The target is a nuclear pore complex subunit from Flavobacteriales; the sequence shown may be one domain of it.

Target sequence: MQKLFIQGSKITPEISGDPESGQIQIIGRSIPENATGFYKPLLDWINSYKKEPNSKTQLSFHLDYLNSISQKIIYDILEQMVEVNSKSELIVLWKYDEDDEEILDEGKVFKSRFDLDFQLVEVPDN

Starting binder, a nanobody, numbered sequentially from its first residue: QVQLVESGGGLVQAGGSLRLSCAASGSIGRRIDMGWYRQAPGKQRELVAVITRRGRTFYADSVEGRSTISSDNAKNTVYLQLSSLKPEDTAVYYCNAMIPSLDDPGLFDDYWGQGTQVTVSS

Modelled complex:
């Protein structure tokens, strides 16, 4: 299957997925005007990937803001990744910038909802 | 339960300025993000600006440099100052509030106002 790349904007994250490395990244800011349309390529890609995932998968999020619909879509993403976890190793990294209590709290909610290796990772301000 | 009331819309000349207000009332927690969206006829609703409870602001490219979002937490009111208005800014402007869900702790529900019309004439 092909690599996924979606270029980010000021209100939508950059998204990448590499089936050969098992790296999936969502980086930036998620306030999409058409959240369903924006995230559909990622959800379709995950639906294919989860059928024969890499032996090790790392899903990482590094967002500085997400709106309510994005939160719900991330919930759906994580539900799909449970199937990946049933077939191979999965680590989820929820990265948050130093002192960003709002993003940290969002990560704690997701961590509590899923039986996954879900790590909350502080990114130091450089 | 939660009501959002927009005001300040109207007809304005291109190059002019307008200030929109949105007052939130009802069962409002202290963890409210508020924002402005707009919808022109025949188009989908688009983001204009967001202000978080902690005062961080985010702007759509279409209004960056021409808009300022601010809040008065004592009044649970958010403001959108638009300047250098263009005919393409003509739309119904909707206030949005993200408020913690009573049914799903840790998630948020969106609340929307009725909208206020902004019309920019050339």
């Amino acid at each position: 299957m092909q690599k996924l790349f979606i270029q980010g904007s000021k209100i939508t994250p950059e998204i990448s997925g590499d089936p050969e490395s098992g790296q999936i990244q969502i980086i930036g800011r998620s306030i999409p005007e058409n959240a369903t349309g924006f995230y559909k390529p990622l959800l379709d890609w995950i639906n294919s990937y989860k059928k024969e995932p890499n032996s090790k998968t790392q899903l990482s999020f590094h967002l500085d803001y997400l709106n309510s619909i994005s939160q719900k879509i991330i919930y759906d993403i994580l539900e799909q990744m449970v199937e990946v976890n049933s077939k191979s190793e999965l680590i989820v990294l929820w990265k948050y910038d130093e002192d960003d209590e709002e993003i940290l709290d969002e990560g704690k909610v997701f961590k509590s909802r899923f039986d996954l290796d879900f790590q909350l990772v502080e990114v130091p301000d450089n | 339960q939660v009501q959002l009331v927009e005001s300040g819309g109207g007809l304005v000349q291109a190059g002019g300025s307008l200030r929109l207000s949105c007052a939130a009332s009802g069962s409002i927690g202290r963890r409210i993000d508020m924002g402005w969206y707009r919808q022109a006829p025949g188009k989908q609703r688009e983001l204009v600006a967001v202000i978080t409870r902690r005062g961080r602001t985010f702007y759509a490219d279409s209004v960056e440099g021409r808009s300022t979002i601010s809040s008065d937490n004592a009044k649970n009111t958010v403001y959108l100052q638009l300047s250098s208005l263009k005919p393409e800014d003509t739309a119904v402007y909707y206030c949005n509030a993200m408020i913690p869900s009573l049914d799903d702790p840790g998630l948020f529900d969106d609340y929307w106002g009725q909208g206020t019309q902004v019309t920019v004439s050339s």

Every structure and every binding outcome described here is computed, not measured in an experiment.

## Step 1: R53L

The first baseline is the starting nanobody. This change replaces Arg53, in the second binding loop (CDR2), with leucine. Arg53 makes only a marginal contact with the target's Glu102.

With R53L applied, binding to the target is presumably maintained, so the baseline stays as it is. Leu53 has no steady contact with the target, while the binder's Phe108 now packs against the target's Gln71. A likely reason for the small effect is that the arginine has little contact to lose.

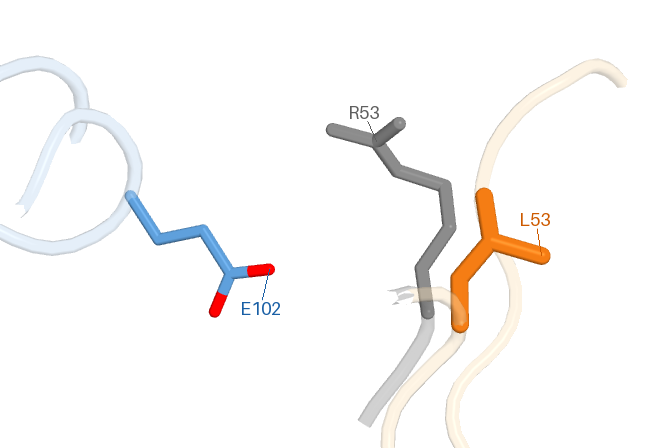
Close-up of R53L near the target's Glu102, with the old side chain gray, the new one orange and the target blue. Here and below, any dashes link polar atoms that lie close in one sampled model; the description keeps to bonds found in a majority of the models.

## Step 2: M98D

Met98 sits in the third binding loop (CDR3), where it packs against the target's Asn67 and Ser68. The change puts a short, negatively charged aspartate there.

The likely effect of M98D is that binding gets stronger, and the change is carried forward. The Asp98 side chain hydrogen-bonds to both the backbone and the side chain of Ser68. Elsewhere, the binder's Arg53 gains a salt bridge with the target's Glu106, while Asp110 loses its hydrogen bond to Ser68. Plausibly, a polar side chain suits polar Ser68 better than greasy methionine does.

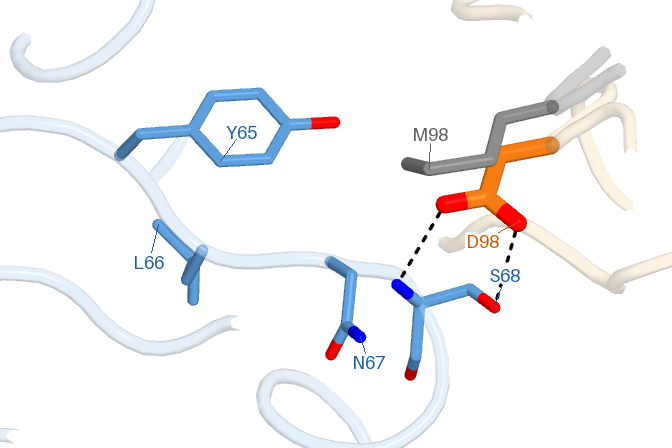
Close-up of M98D beside the target's Tyr65, Leu66, Asn67 and Ser68.

## Step 3: D33N and G106N

Two changes arrive together. Asp33, in the first binding loop (CDR1), hydrogen-bonds to the target's Tyr65 and packs against it. Gly106, in CDR3, uses its backbone to hydrogen-bond with Gln71. Both become asparagine.

The entry for D33N with G106N lists its predicted effect on binding as strongly unfavorable, and the baseline is unchanged. Asn33 keeps both kinds of contact with Tyr65. Asn106 packs against Val109 instead of bonding to Gln71, and the binder's Leu107 also lets go of Gln71. These losses may contribute, but they don't clearly account for so large a drop, and the pair can't be separated.

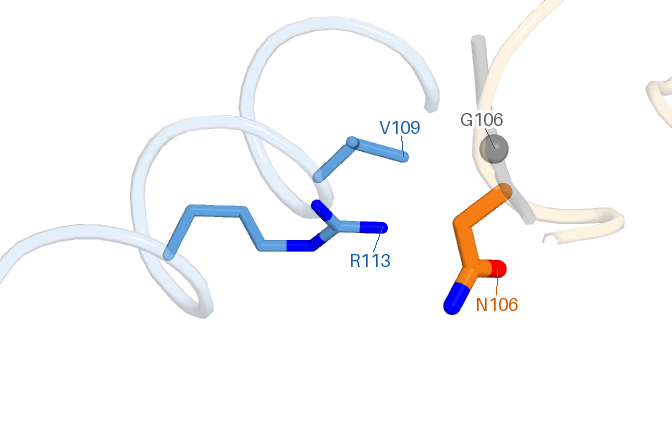
Close-up of G106N beside the target's Val109 and Arg113.

## Step 4: D104W

Asp104, in CDR3, forms a salt bridge with the target's Arg113. Tryptophan removes that negative charge and brings a large aromatic ring.

The D104W variant, set against the baseline, is predicted to be an equivalent binder of the target, and it isn't adopted. Trp104 packs against Tyr75 and Arg113. The broad aromatic contact probably makes up for the lost charge pairing. Some neighboring contacts disappear too, including the backbone hydrogen bond from the binder's Gly106 to Gln71.

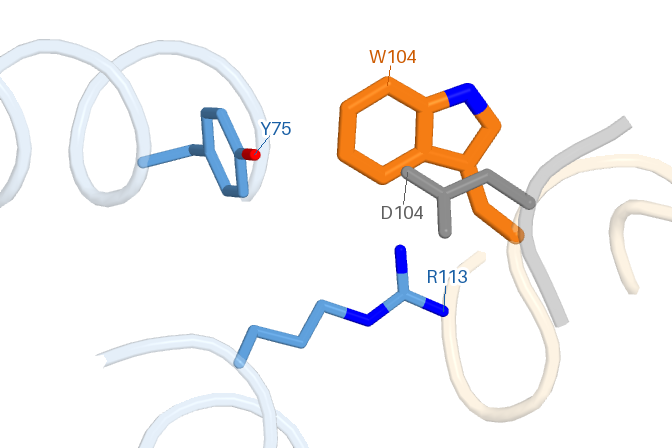
Close-up of D104W beside the target's Tyr75 and Arg113.

## Step 5: R53I

Position 53 comes up again, but its surroundings differ from those in Step 1. In the present baseline, Arg53 packs against the target's Glu102 and forms a salt bridge with Glu106. Isoleucine is smaller and uncharged.

Variant R53I is annotated as affinity-lowering in the predictions, by a large margin, so Arg53 stays. Ile53 keeps only a slight contact with Glu102. The likely reason is the loss of a positive charge that is now paired with an acidic residue, which was not the case when leucine was tried.

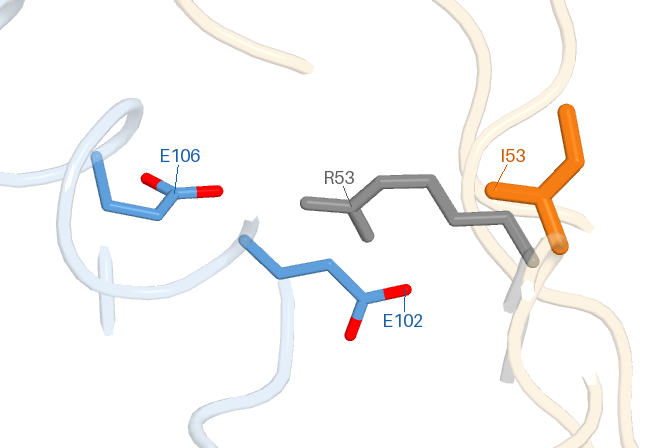
Close-up of R53I beside the target's Glu102 and Glu106.

## Step 6: T52L

Thr52, in CDR2, packs against the target's Tyr65. Leucine is bulkier and lacks threonine's hydroxyl group.

With T52L applied, binding to the target is presumably much reduced, and the baseline stands. The model does not settle on a trustworthy placement for this variant, so there are no new contacts to read. One possibility is that the larger side chain fits poorly in the space threonine occupies.

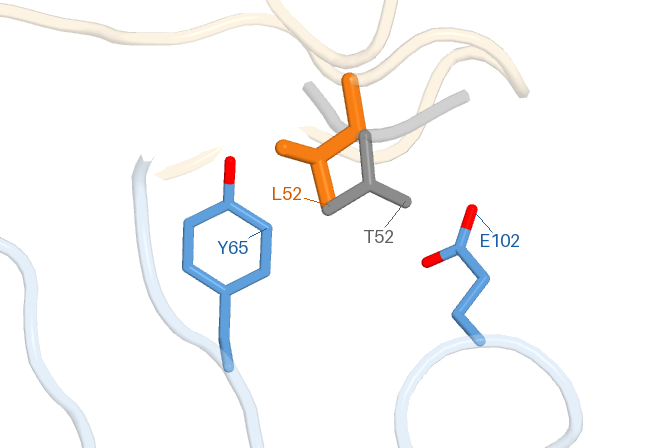
Close-up of T52L beside the target's Tyr65 and Glu102.

## Step 7: R31K

Arg31 is in CDR1. It pairs with the target's Asp105 in the starting model, but has no steady contact in the present baseline. Lysine keeps the positive charge on a different side chain.

The likely effect of R31K is that binding gets neither stronger nor weaker, and the change isn't kept. Lys31 has no steady contact either. That fits a conservative swap at a position doing little in this model, although the binder's Asp61 does lose its packing against the target's Lys10.

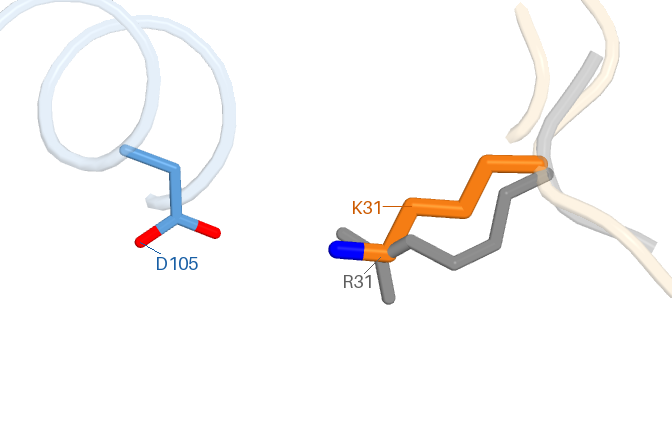
Close-up of R31K near the target's Asp105.

## Step 8: F58L and D109N

Phe58, in CDR2, packs against the target's Arg29, Ile31 and Tyr65. Asp109, in CDR3, forms a salt bridge with Lys72. The first becomes leucine, the second asparagine.

The entry for F58L with D109N lists its predicted effect on binding as unfavorable, and neither change is kept. Leu58 still packs against the same three residues, though without an aromatic ring. Asn109 has no charge to pair with Lys72 and only grazes Ser68. The lost salt bridge is a reasonable suspect, but the two changes aren't tested apart.

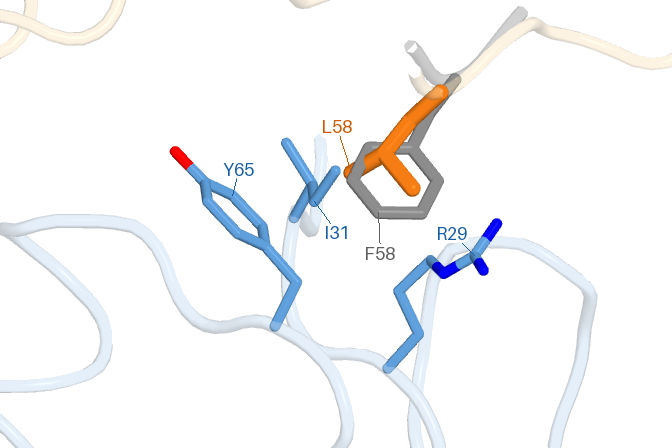
Close-up of F58L beside the target's Arg29, Ile31 and Tyr65.

## Step 9: P100K

Pro100, in CDR3, has no steady contact with the target. Lysine gives this position a long, positively charged side chain.

The P100K variant, set against the baseline, is predicted to be a stronger binder of the target, and it becomes the new baseline. Lys100 forms a salt bridge with Glu106, its side chain hydrogen-bonds to the backbone of Leu66, and it packs against Asn67, Ser68 and Gln71. The binder's Arg53 gives up its own bridge to Glu106. The gain plausibly comes from placing a positive charge near an acidic residue where proline offered nothing.

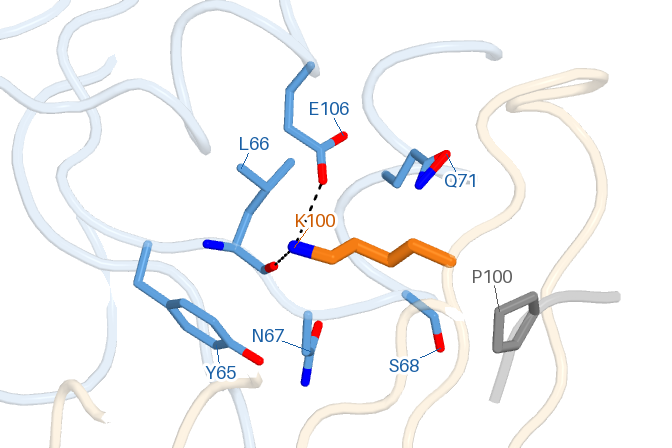
Close-up of P100K with the old binder laid onto the new pose, showing the target's Tyr65, Leu66, Asn67, Ser68, Gln71 and Glu106.

## Step 10: D33L and L102D

Asp33 still hydrogen-bonds to the target's Tyr65 and packs against it. Leu102, in CDR3, has a weak contact with Val109. Here Asp33 becomes leucine and Leu102 becomes aspartate.

Variant D33L with L102D is annotated as affinity-lowering in the predictions, again by a large margin, so the baseline holds. Neither new residue has a reliable modelled position. Leucine's side chain cannot hydrogen-bond to Tyr65, which may be part of the problem, but the share due to each change is unknown.

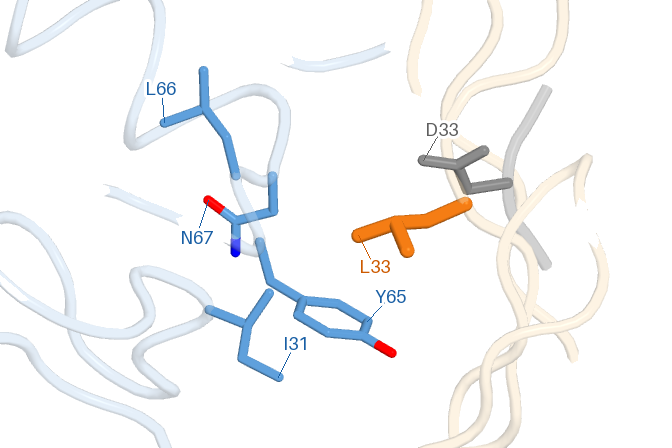
Close-up of D33L beside the target's Ile31, Tyr65, Leu66 and Asn67.

## Step 11: R53K and D109E

In the current baseline, Arg53 makes only faint contact with the target's Glu102 and Asp105, and Asp109 only faint contact with Ser68. Lysine and glutamate replace them, each preserving the original charge.

With R53K and D109E applied, binding to the target is presumably maintained, and the baseline doesn't move. Lys53 has no steady contact, and Glu109 stays at the edge of Ser68. Keeping the charge at two lightly engaged positions probably explains why so little changes.

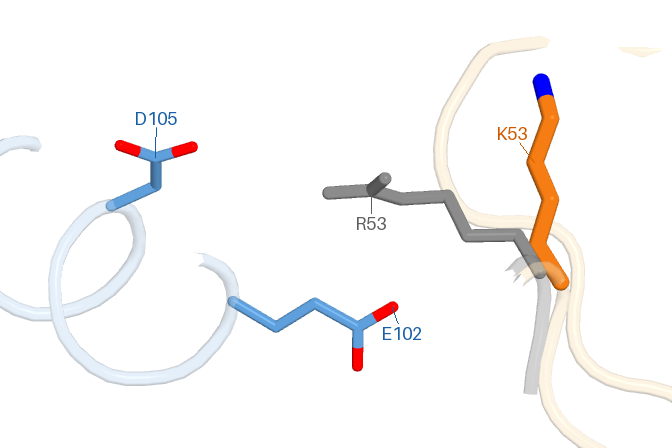
Close-up of R53K near the target's Glu102 and Asp105.

## Step 12: T52S and G106P

Thr52 packs against the target's Tyr65, while Gly106 lies only loosely against Lys72 and Tyr75. Serine trims position 52 but keeps a hydroxyl group; proline stiffens position 106.

The likely effect of T52S with G106P is that binding gets stronger, and both changes are carried forward. Ser52 hydrogen-bonds to Glu102, and Pro106 packs against Tyr75. Nearby in CDR3, Ser101 and Leu102 gain backbone hydrogen bonds to Gln71 and Arg113, and Asp104 gains one to Tyr75. Either change, or both, could be responsible.

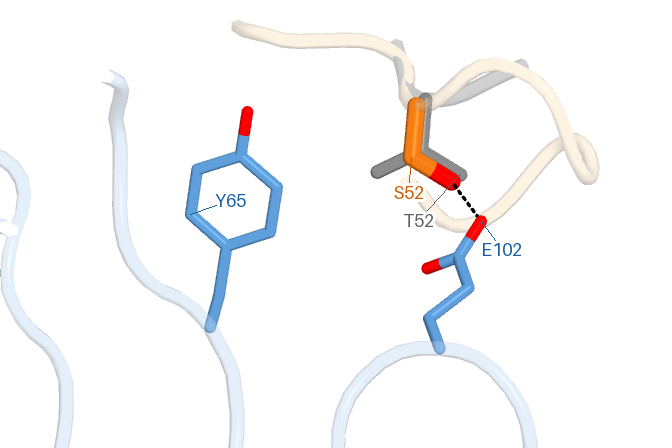
Close-up of T52S beside the target's Tyr65 and Glu102.

## Step 13: D110N

Asp110, in CDR3, has no steady contact with the target in this baseline. Asparagine is nearly the same size but neutral.

The entry for D110N lists its predicted effect on binding as null, and the change is not adopted. Asn110 makes no steady contact either, so the simplest reading is that this side chain is a bystander.

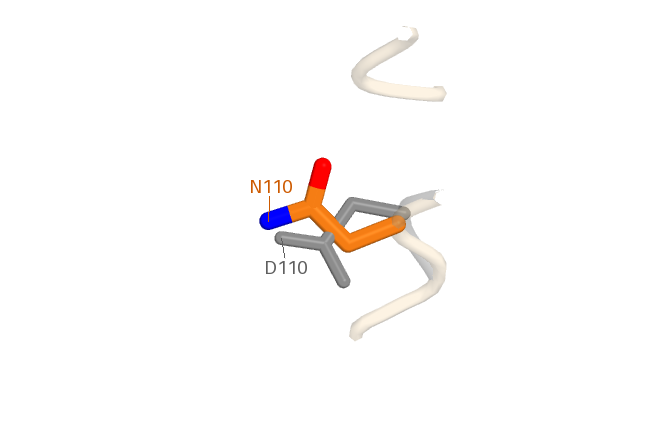
Close-up of D110N, with no target residue near enough to be drawn.

## Step 14: G29F

Gly29, in CDR1, has no side chain beyond a hydrogen and no steady contact with the target. Phenylalanine adds a large aromatic ring.

The G29F variant, set against the baseline, is predicted to be an equivalent binder of the target, so glycine remains. Phe29 finds no steady contact, which suggests that added bulk gains little where the target is out of reach.

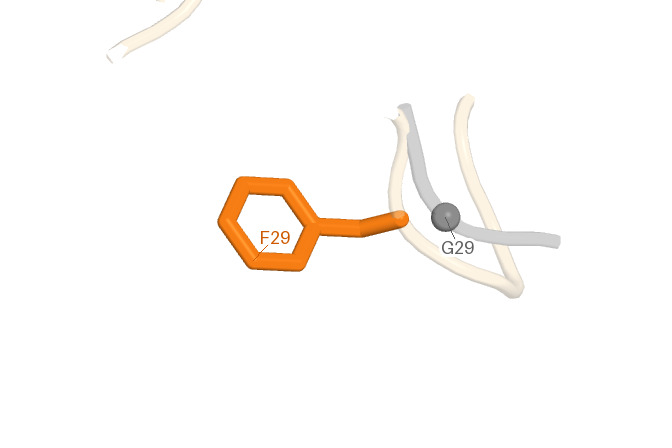
Close-up of G29F, with no target residue near enough to be drawn.

## Step 15: R56M

Arg56, in CDR2, forms a salt bridge with the target's Asp100, and its side chain hydrogen-bonds to the backbone of Asp64. Methionine is also long, but uncharged.

Variant R56M is annotated as affinity-lowering in the predictions, and Arg56 is retained. Met56 has no steady contact with the target, and the binder's Asp104 no longer packs against Tyr75. The probable reason is that methionine cannot replace arginine's charge pairing.

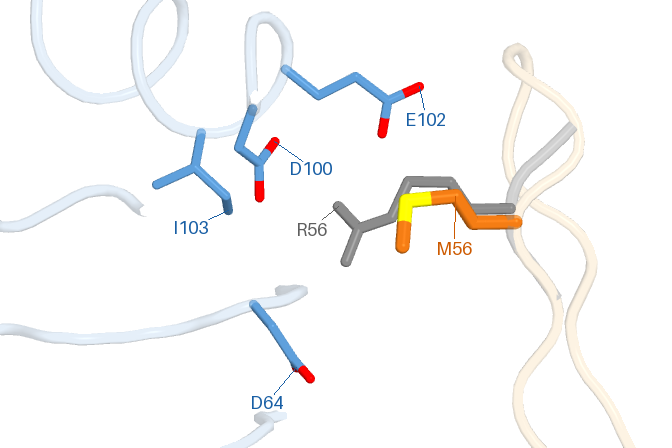
Close-up of R56M beside the target's Asp64, Asp100, Glu102 and Ile103.

## The best design

The last baseline is the best design overall. It carries M98D, P100K, T52S and G106P, and is predicted to bind far better than the starting nanobody.

Final binder sequence: QVQLVESGGGLVQAGGSLRLSCAASGSIGRRIDMGWYRQAPGKQRELVAVISRRGRTFYADSVEGRSTISSDNAKNTVYLQLSSLKPEDTAVYYCNADIKSLDDPPLFDDYWGQGTQVTVSS

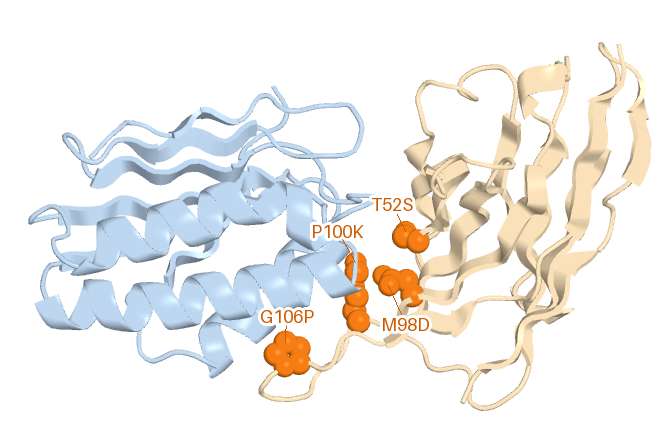
The whole final complex, with the target pale blue, the binder pale orange and the side chains that differ from the start shown as orange spheres.

## What this target wants from a binder

The predictions favor matching charge to charge. The target's acidic stretch, from Asp100 to Glu106, calls for positive side chains. Arg56 is worth keeping, and lysine at 100 also reaches Glu106. Position 53 depends on context: losing its charge costs a lot when Arg53 is paired with Glu106, but little in the starting design. On the basic side, Asp61 and Glu64 pair with the target's Lys10, though neither is tested by a change.

Around Tyr65 and Ser68, small polar or acidic side chains do well. Aspartate at 98 suits Ser68. Position 52 should stay small: leucine is strongly disfavored, while serine appears in an improved pair. Asp33 looks worth keeping beside Tyr65, since both pairs that replace it fare far worse, though their partners may share the blame. Phe58 packs against Arg29, Ile31 and Tyr65, and its replacement is likewise tested only in a pair.

Near Tyr75 and Arg113, position 104 accepts either an acidic or a broad aromatic side chain. Proline at 106 belongs to a favorable pair and asparagine to a poor one, so the preference there is tentative.

What to avoid is bulk at 52, an uncharged side chain at 56, and effort spent on positions such as 29 and 110, which have no steady contact in the final baseline and whose changes are predicted to make little difference.